Side-chain changes in a minibinder against YtrA

The target is the HTH-type transcriptional repressor YtrA, from Bacillales.

Target sequence: MIVSIDYESDTPLYTQLYDEIVRGIASGRLESGENLPSVRSLAGDLGINLHTVNKTYQLLKQEGFVHIHRQKGAVVQPAGSLPVTDAFRTRMERQLESLASEALCRSMREEEFLERCRSAYRSIRPQARDTHEGGRER

Starting binder sequence: SFKERLKRNKERVEELAPIADYLINNIMVITDDEKEQDELLSVLSVMNKDIGEYFKSDDDELKDILAKRIEENFPKALEKLKKIQ

A model of the two together, with the target as the first chain:
């Protein structure tokens, strides 16, 4: 599994790893039913301690992104199977307000802010499927 | 003798290494409690590091020290595991 970790960031490593895995699930790089690496293997590959990986996997389980299977370990759940909860909506709105506030202070136009939101969504969604007649050359 | 101890140490470390690996990789099946997970991992992390250094080293004196430490820590891991189960 390939993840991008900034070891010099102020963002906790378990938060970075969590976000990278969720991005992988959302983009389809991590498919439903796929096993995440073992805690020991991933910690070794990334050069981070076992507690960090274990905490990340615990949070993924708690949020429903993975199921812990006795023999298979952490198994990715179907993308799109999670409900849009009130708790998620509230967290999302708070984070958007924070971003929008800074954007306004930096004189970003609303249209640019919205386009950056749209661009982020596109960059994460699986790009392999065109909605008209299944892909054309070019 | 020292050579005999090194041989017994090697056999023991090779026996314990896969057990430690299993416990690390199955800790969330063993318990759902984050505090219990952290307590067990505090011992297993030390063992994991020592086991890794053991297999990387060509220094017989260092390997002897590491093997003794691995052996000393395994009962501590079992003790924490018993408290969970």
């Amino acid at each position: 599994m390939i993840v991008s970790i900034d070891y010099e960031s102020d963002t906790p490593l378990y938060t970075q790893l969590y976000d990278e895995i969720v991005r992988g699930i959302a983009s389809g790089r991590l498919e439903s039913g796929e096993n995440l690496p073992s805690v020991r293997s991933l910690a070794g590959d990334l050069g981070i301690n076992l507690h960090t990986v274990n905490k990340t996997y615990q949070l993924l389980k708690q949020e429903g992104f993975v199921h812990i299977h006795r023999q298979k370990g952490a198994v990715v759940q179907p993308a799109g199977s999670l409900p849009v909860t009130d708790a998620f909506r509230t967290r999302m709105e708070r984070q958007l307000e924070s971003l929008a506030s800074e954007a306004l202070c930096r004189s970003m136009r609303e249209e640019e802010f919205l386009e950056r939101c749209r661009s982020a969504y596109r960059s994460i969604r699986p790009q392999a499927r065109d909605t008209h007649e299944g892909g054309r050359e070019r | 003798s020292f050579k005999e101890r090194l041989k017994r140490n090697k056999e023991r470390v090779e026996e314990l290494a896969p057990i430690a690996d299993y416990l690390i990789n199955n800790i969330m099946v063993i318990t759902d409690d984050e505090k219990e997970q952290d307590e067990l991992l505090s011992v297993l992390s030390v063992m994991n590091k020592d086991i890794g250094e053991y297999f990387k080293s060509d220094d017989d004196e260092l390997k002897d020290i590491l093997a003794k430490r691995i052996e000393e820590n395994f009962p501590k891991a079992l003790e924490k595991l018993k408290k969970i189960q």

All structures and binding effects described here are predicted by computation, and none is measured.

How does S45K, in the binder's second helix, compare with the starting design, which serves as the first baseline? It brings a large predicted loss and is set aside. The binder's S45 only grazes the target's L50 and H51, and with lysine there the binder cannot be placed reliably on the target. A likely reading is that a small side chain fits this spot, while a long, charged one crowds it.

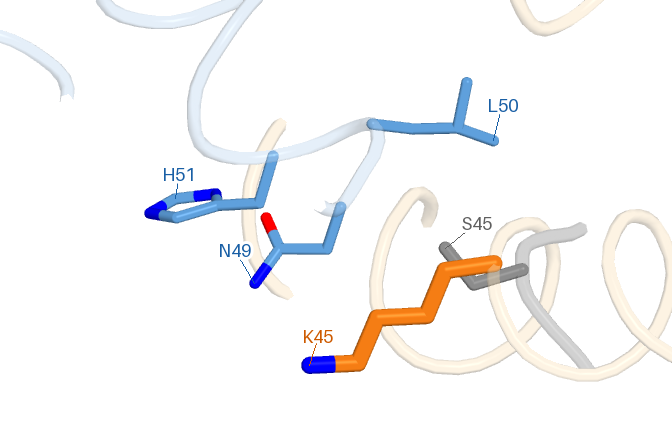
S45K beside target residues N49, L50 and H51, with the old side chain in gray, the new one in orange and the target's residues in blue. These views use one predicted model apiece and draw its polar contacts as dashes; the text counts only contacts that most of the models share.

What does R69K do in the binder's third helix? The candidate ranks about level with the baseline, which stays in place. Neither arginine nor lysine makes a lasting contact with the target, and the positive charge is conserved. Elsewhere, binder M28 picks up a contact with target K61 and binder L41 loses one with target L50, to no evident net effect.

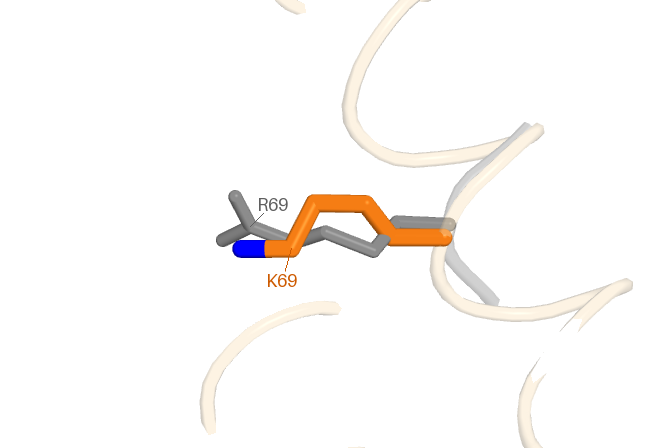
R69K, with no target residue near enough to be drawn.

How does the first helix respond to M28S? This mutation ranks lower and is not kept. The binder's methionine lies against the target's Y57, Q58 and I68, whereas the serine candidate has no dependable bound arrangement. Serine is short and polar, so it probably cannot cover the surface that a long, flexible, nonpolar side chain reaches.

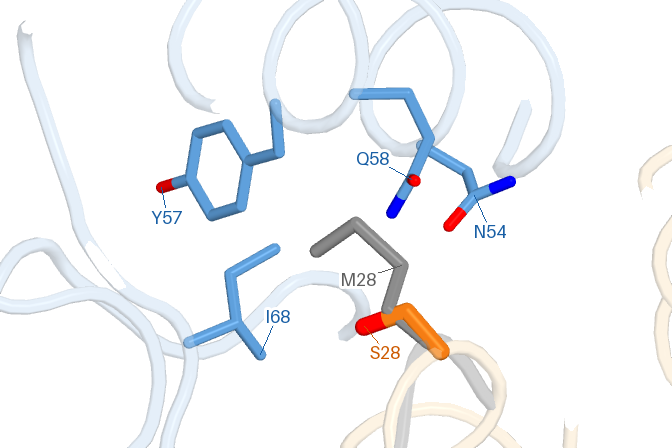
M28S with target residues N54, Y57, Q58 and I68.

What follows from D32H, in the loop after the binder's first helix? The result is a predicted loss, so aspartate stays. D32 forms a salt bridge with the target's K61, and its backbone hydrogen-bonds to the target's Q58. The histidine complex is too uncertain to read contacts from, but a negative side chain plausibly suits the neighborhood of a lysine better than a mostly neutral ring does.

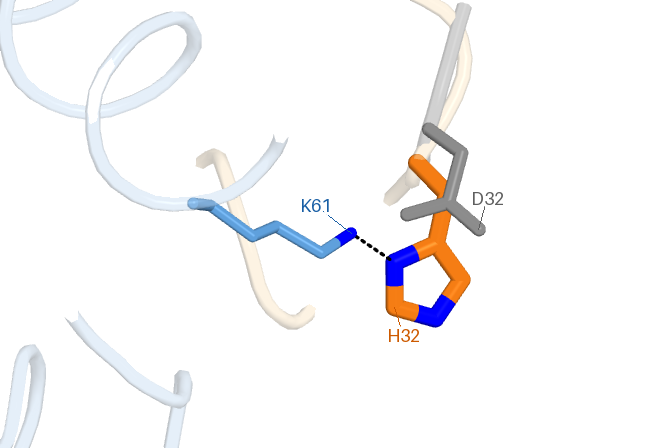
D32H next to the target's K61.

Where does S42D, in the second helix, rank? It ranks far higher and becomes the baseline. Serine makes only glancing contact with the target's H51, while aspartate hydrogen-bonds to that histidine through both its side chain and its backbone. A carboxylate reaches farther than a serine hydroxyl and is a good acceptor for a histidine NH, which probably accounts for the predicted gain.

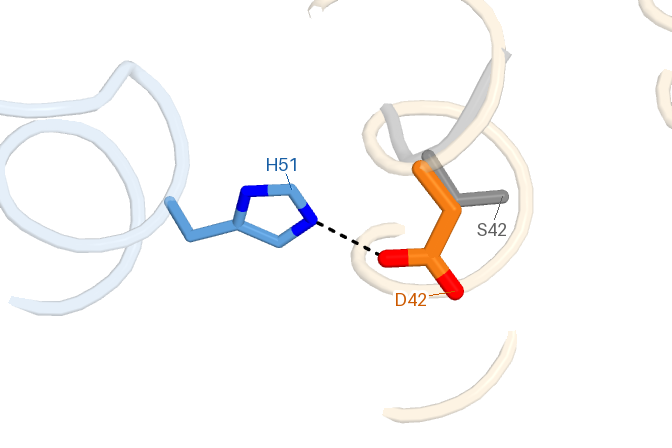
S42D and the target's H51.

With D42 in place, what is the effect of L41Y next door? A large predicted loss follows, and leucine is retained. The binder's L41 nestles among the target's L50, H51 and N54; with tyrosine, no convincing complex emerges. The larger ring and its hydroxyl may be more than this closely surrounded position can hold.

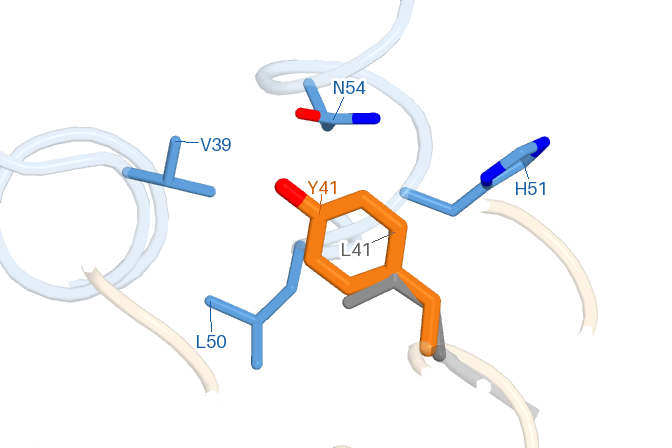
L41Y among target residues V39, L50, H51 and N54.

How does D42T compare with the baseline? It ranks lower, leaving D42 in place. Both hydrogen bonds to the target's H51 disappear, and threonine merely brushes the histidine, much as serine does. This suggests that being polar is not enough here, and that the reach or charge of aspartate matters.

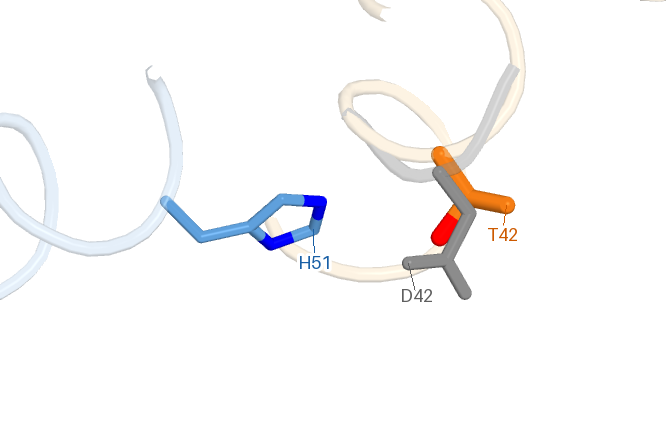
D42T beside the target's H51.

What happens when E15K reverses a charge in the binder's first helix? The ranking hardly moves, and the mutation is not carried forward. Neither glutamate nor lysine has a consistent partner on the target, which is presumably why so drastic a chemical change counts for so little.

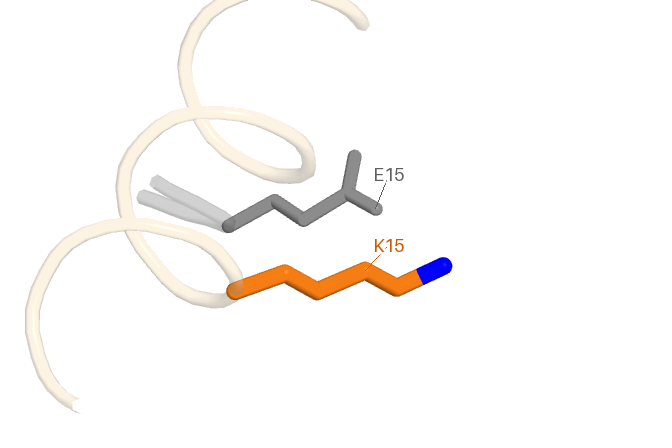
E15K, with no target residue within drawing distance.

What comes of N25M, farther along the same helix? The candidate ranks far lower and is dropped. In the baseline, the binder's N25 hydrogen-bonds to the backbone of the target's R40, and with methionine the binder's placement becomes uncertain. Methionine has no amide to offer, so it likely leaves that stretch of target backbone without a polar partner while adding length.

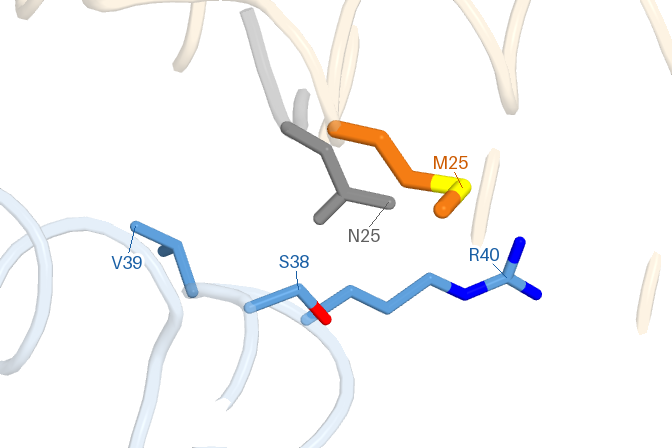
N25M with target residues S38, V39 and R40.

How does V29L fare near the end of the first helix? It gives a predicted gain and joins S42D in the baseline. Valine rests against the target's R70 alone, whereas leucine keeps that contact and also reaches the target's I68. The extra carbon seems to extend the nonpolar contact onto a residue that the binder's M28 also touches.

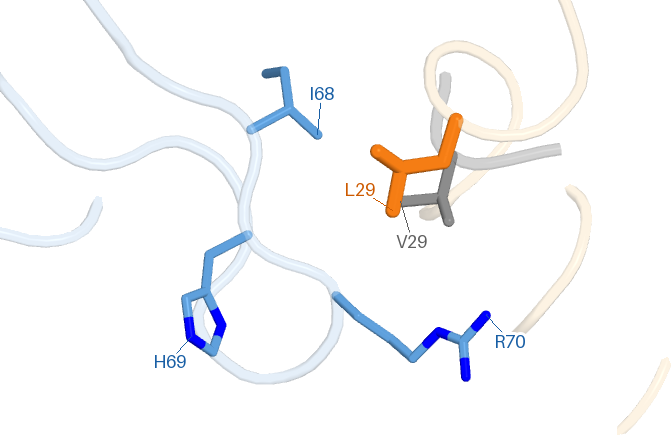
V29L facing target residues I68, H69 and R70.

What does L41N do in the second helix? The predicted loss is large, and the baseline keeps L41. Leucine's contacts with the target's L50, H51 and N54 give way to a complex that cannot be modelled with confidence. Asparagine is close to leucine in size but polar. Taken with the tyrosine result, this suggests that the site needs both nonpolar character and moderate bulk.

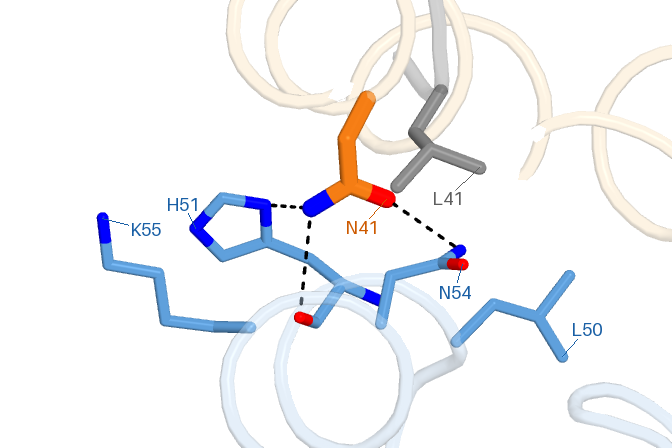
L41N among target residues L50, H51, N54 and K55.

Where does I27T, in the first helix, leave the design? The candidate ranks higher, making S42D+V29L+I27T the baseline. Isoleucine and threonine each just skim the target's N54, so the contacts do not explain the difference. A smaller, more polar side chain might sit more comfortably near that amide, but this is conjecture.

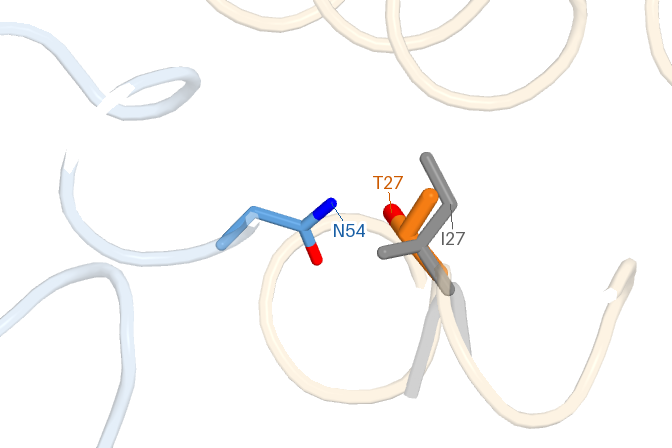
I27T near the target's N54.

What is the effect of D58E, in a loop of the binder? The prediction is essentially unchanged, and D58 remains. The mutation lengthens the side chain by one carbon and preserves its charge, and neither version engages the target in a sustained way. There is apparently little at the interface for it to alter.

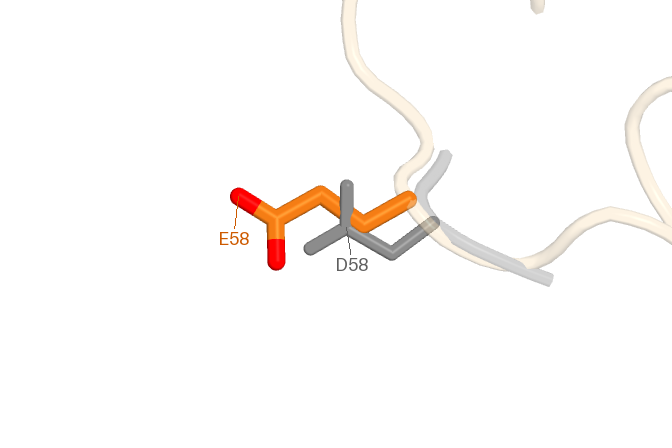
D58E, with no target residue close enough to show.

How does the second helix take Q37M? It ranks far lower, so glutamine stays. The binder's Q37 hydrogen-bonds to the target's N54, while methionine loses that bond and leans on the target's Q58 instead. Binder L41 also loses its contact with target L50. The new packing appears to be a poor exchange for a well-placed polar interaction.

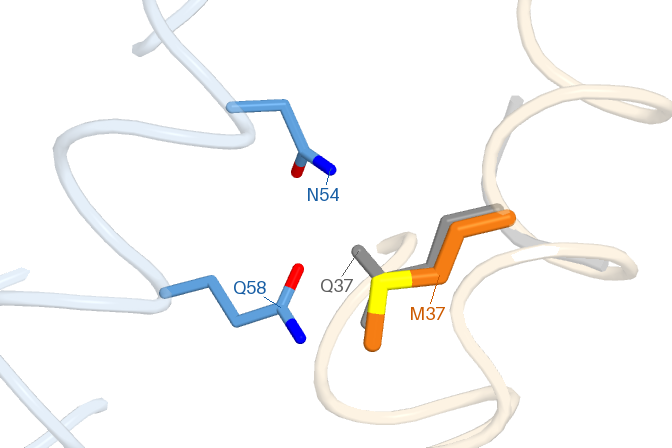
Q37M with target residues N54 and Q58.

What happens when N25D puts an acid in place of the binder's amide? The outcome is a large predicted loss, and N25 is kept. In this baseline, asparagine touches the target's S38 and hydrogen-bonds to the backbone of its V39 and R40. Aspartate retains those bonds and adds a salt bridge with R40, giving up only the S38 contact, so the contacts do not readily explain so large a drop. One possibility is that a charge is costly to strip of water so close to the target's backbone.

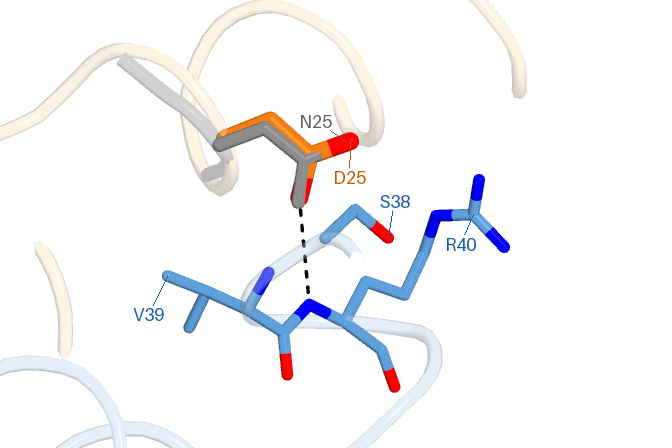
N25D beside target residues S38, V39 and R40.

What does D42L do to the ranking? The candidate falls far below the baseline and is discarded. Aspartate's hydrogen bonds to the target's H51 vanish, and leucine finds no stable contact in their place. The binder's D38 also loses its backbone hydrogen bond to H51, and its L41 no longer lies against that residue. D42 may therefore help hold this whole stretch of helix against the histidine.

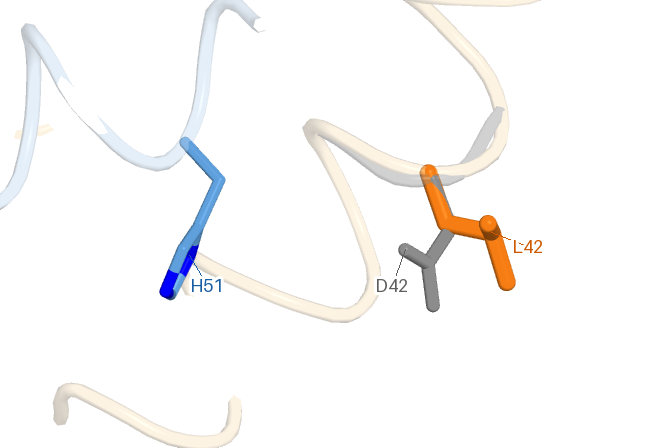
D42L next to the target's H51.

How does Q37N, which shortens the binder's side chain by one carbon, compare? It produces a large predicted loss and is not adopted. Asparagine still hydrogen-bonds to the target's N54, but contacts shift elsewhere. The binder's T27, M28 backbone and N48 gain hydrogen bonds to the target's N54, K61 and R40, respectively. Meanwhile, binder D21 and I24 lose their packing against target R40 and V39, and the salt bridge from binder E34 to target K55 breaks. Perhaps the shorter amide reaches its partner only by pulling the binder into a less favorable fit.

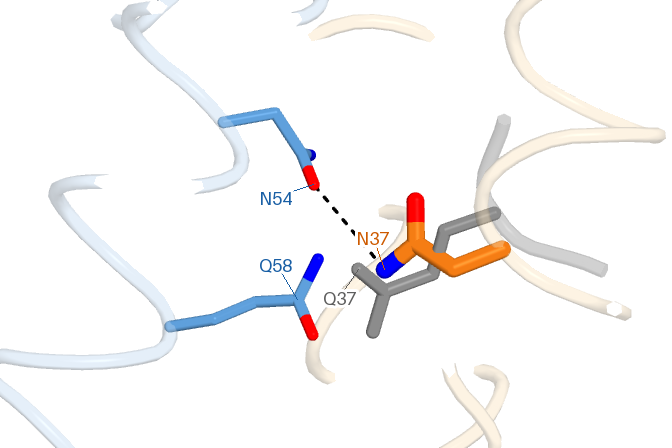
Q37N with target residues N54 and Q58.

What results from D32E, in the loop between the first two helices? It ranks about the same, and the baseline keeps D32. Aspartate's salt bridge with the target's K61 is lost, and glutamate makes only faint contact with the target's Q58. That particular bridge thus seems dispensable. Since histidine ranks lower here, the position may respond to overall charge or shape more than to one pairing.

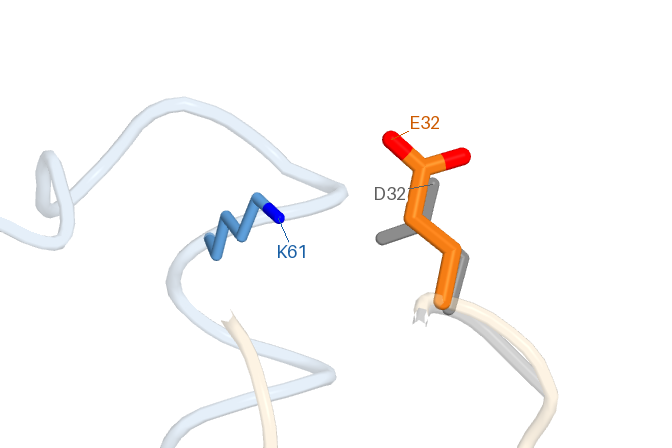
D32E near the target's K61.

The best design overall carries I27T+V29L+S42D. It ranks far higher than the start, and its interface is predicted with confidence.

Final binder sequence: SFKERLKRNKERVEELAPIADYLINNTMLITDDEKEQDELLDVLSVMNKDIGEYFKSDDDELKDILAKRIEENFPKALEKLKKIQ

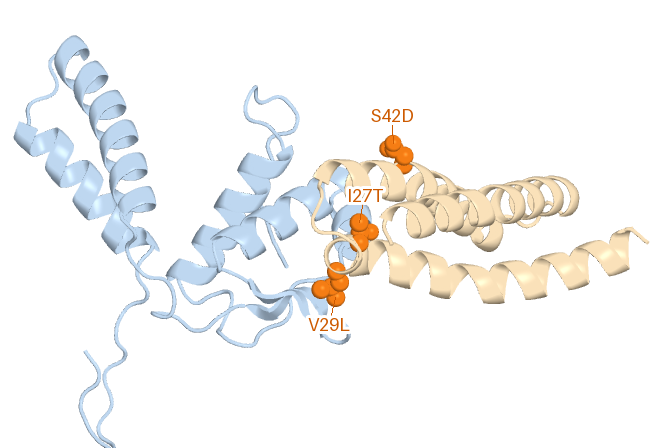
The whole final complex, with the target in pale blue, the binder in pale orange and the side chains that differ from the start as orange spheres.

Against YtrA, the predictions favor a binder whose first two helices combine nonpolar packing with precisely placed polar groups. On the first helix, they favor a neutral amide, N25, against the backbone of target V39 and R40, and long nonpolar side chains, M28 and L29, over target Y57, Q58, I68 and R70. Threonine is preferred to isoleucine at binder position 27, for unclear reasons. Binder D21 pairs with target R40 and binder I24 covers target V39, R40 and L50, though neither is tested by mutation.

On the second helix, the predictions favor the full length of Q37 for reaching target N54, a medium-sized nonpolar L41 against target L50, H51 and N54, and D42 for hydrogen bonding to target H51. Either acidic residue serves at loop position 32, and the mutations tried away from the interface make little difference. The binder changes they disfavor are lysine at 45, tyrosine or asparagine at 41, serine at 28, histidine at 32, and the replacements tried for N25, Q37 and D42, including such close chemical relatives as N25D and Q37N.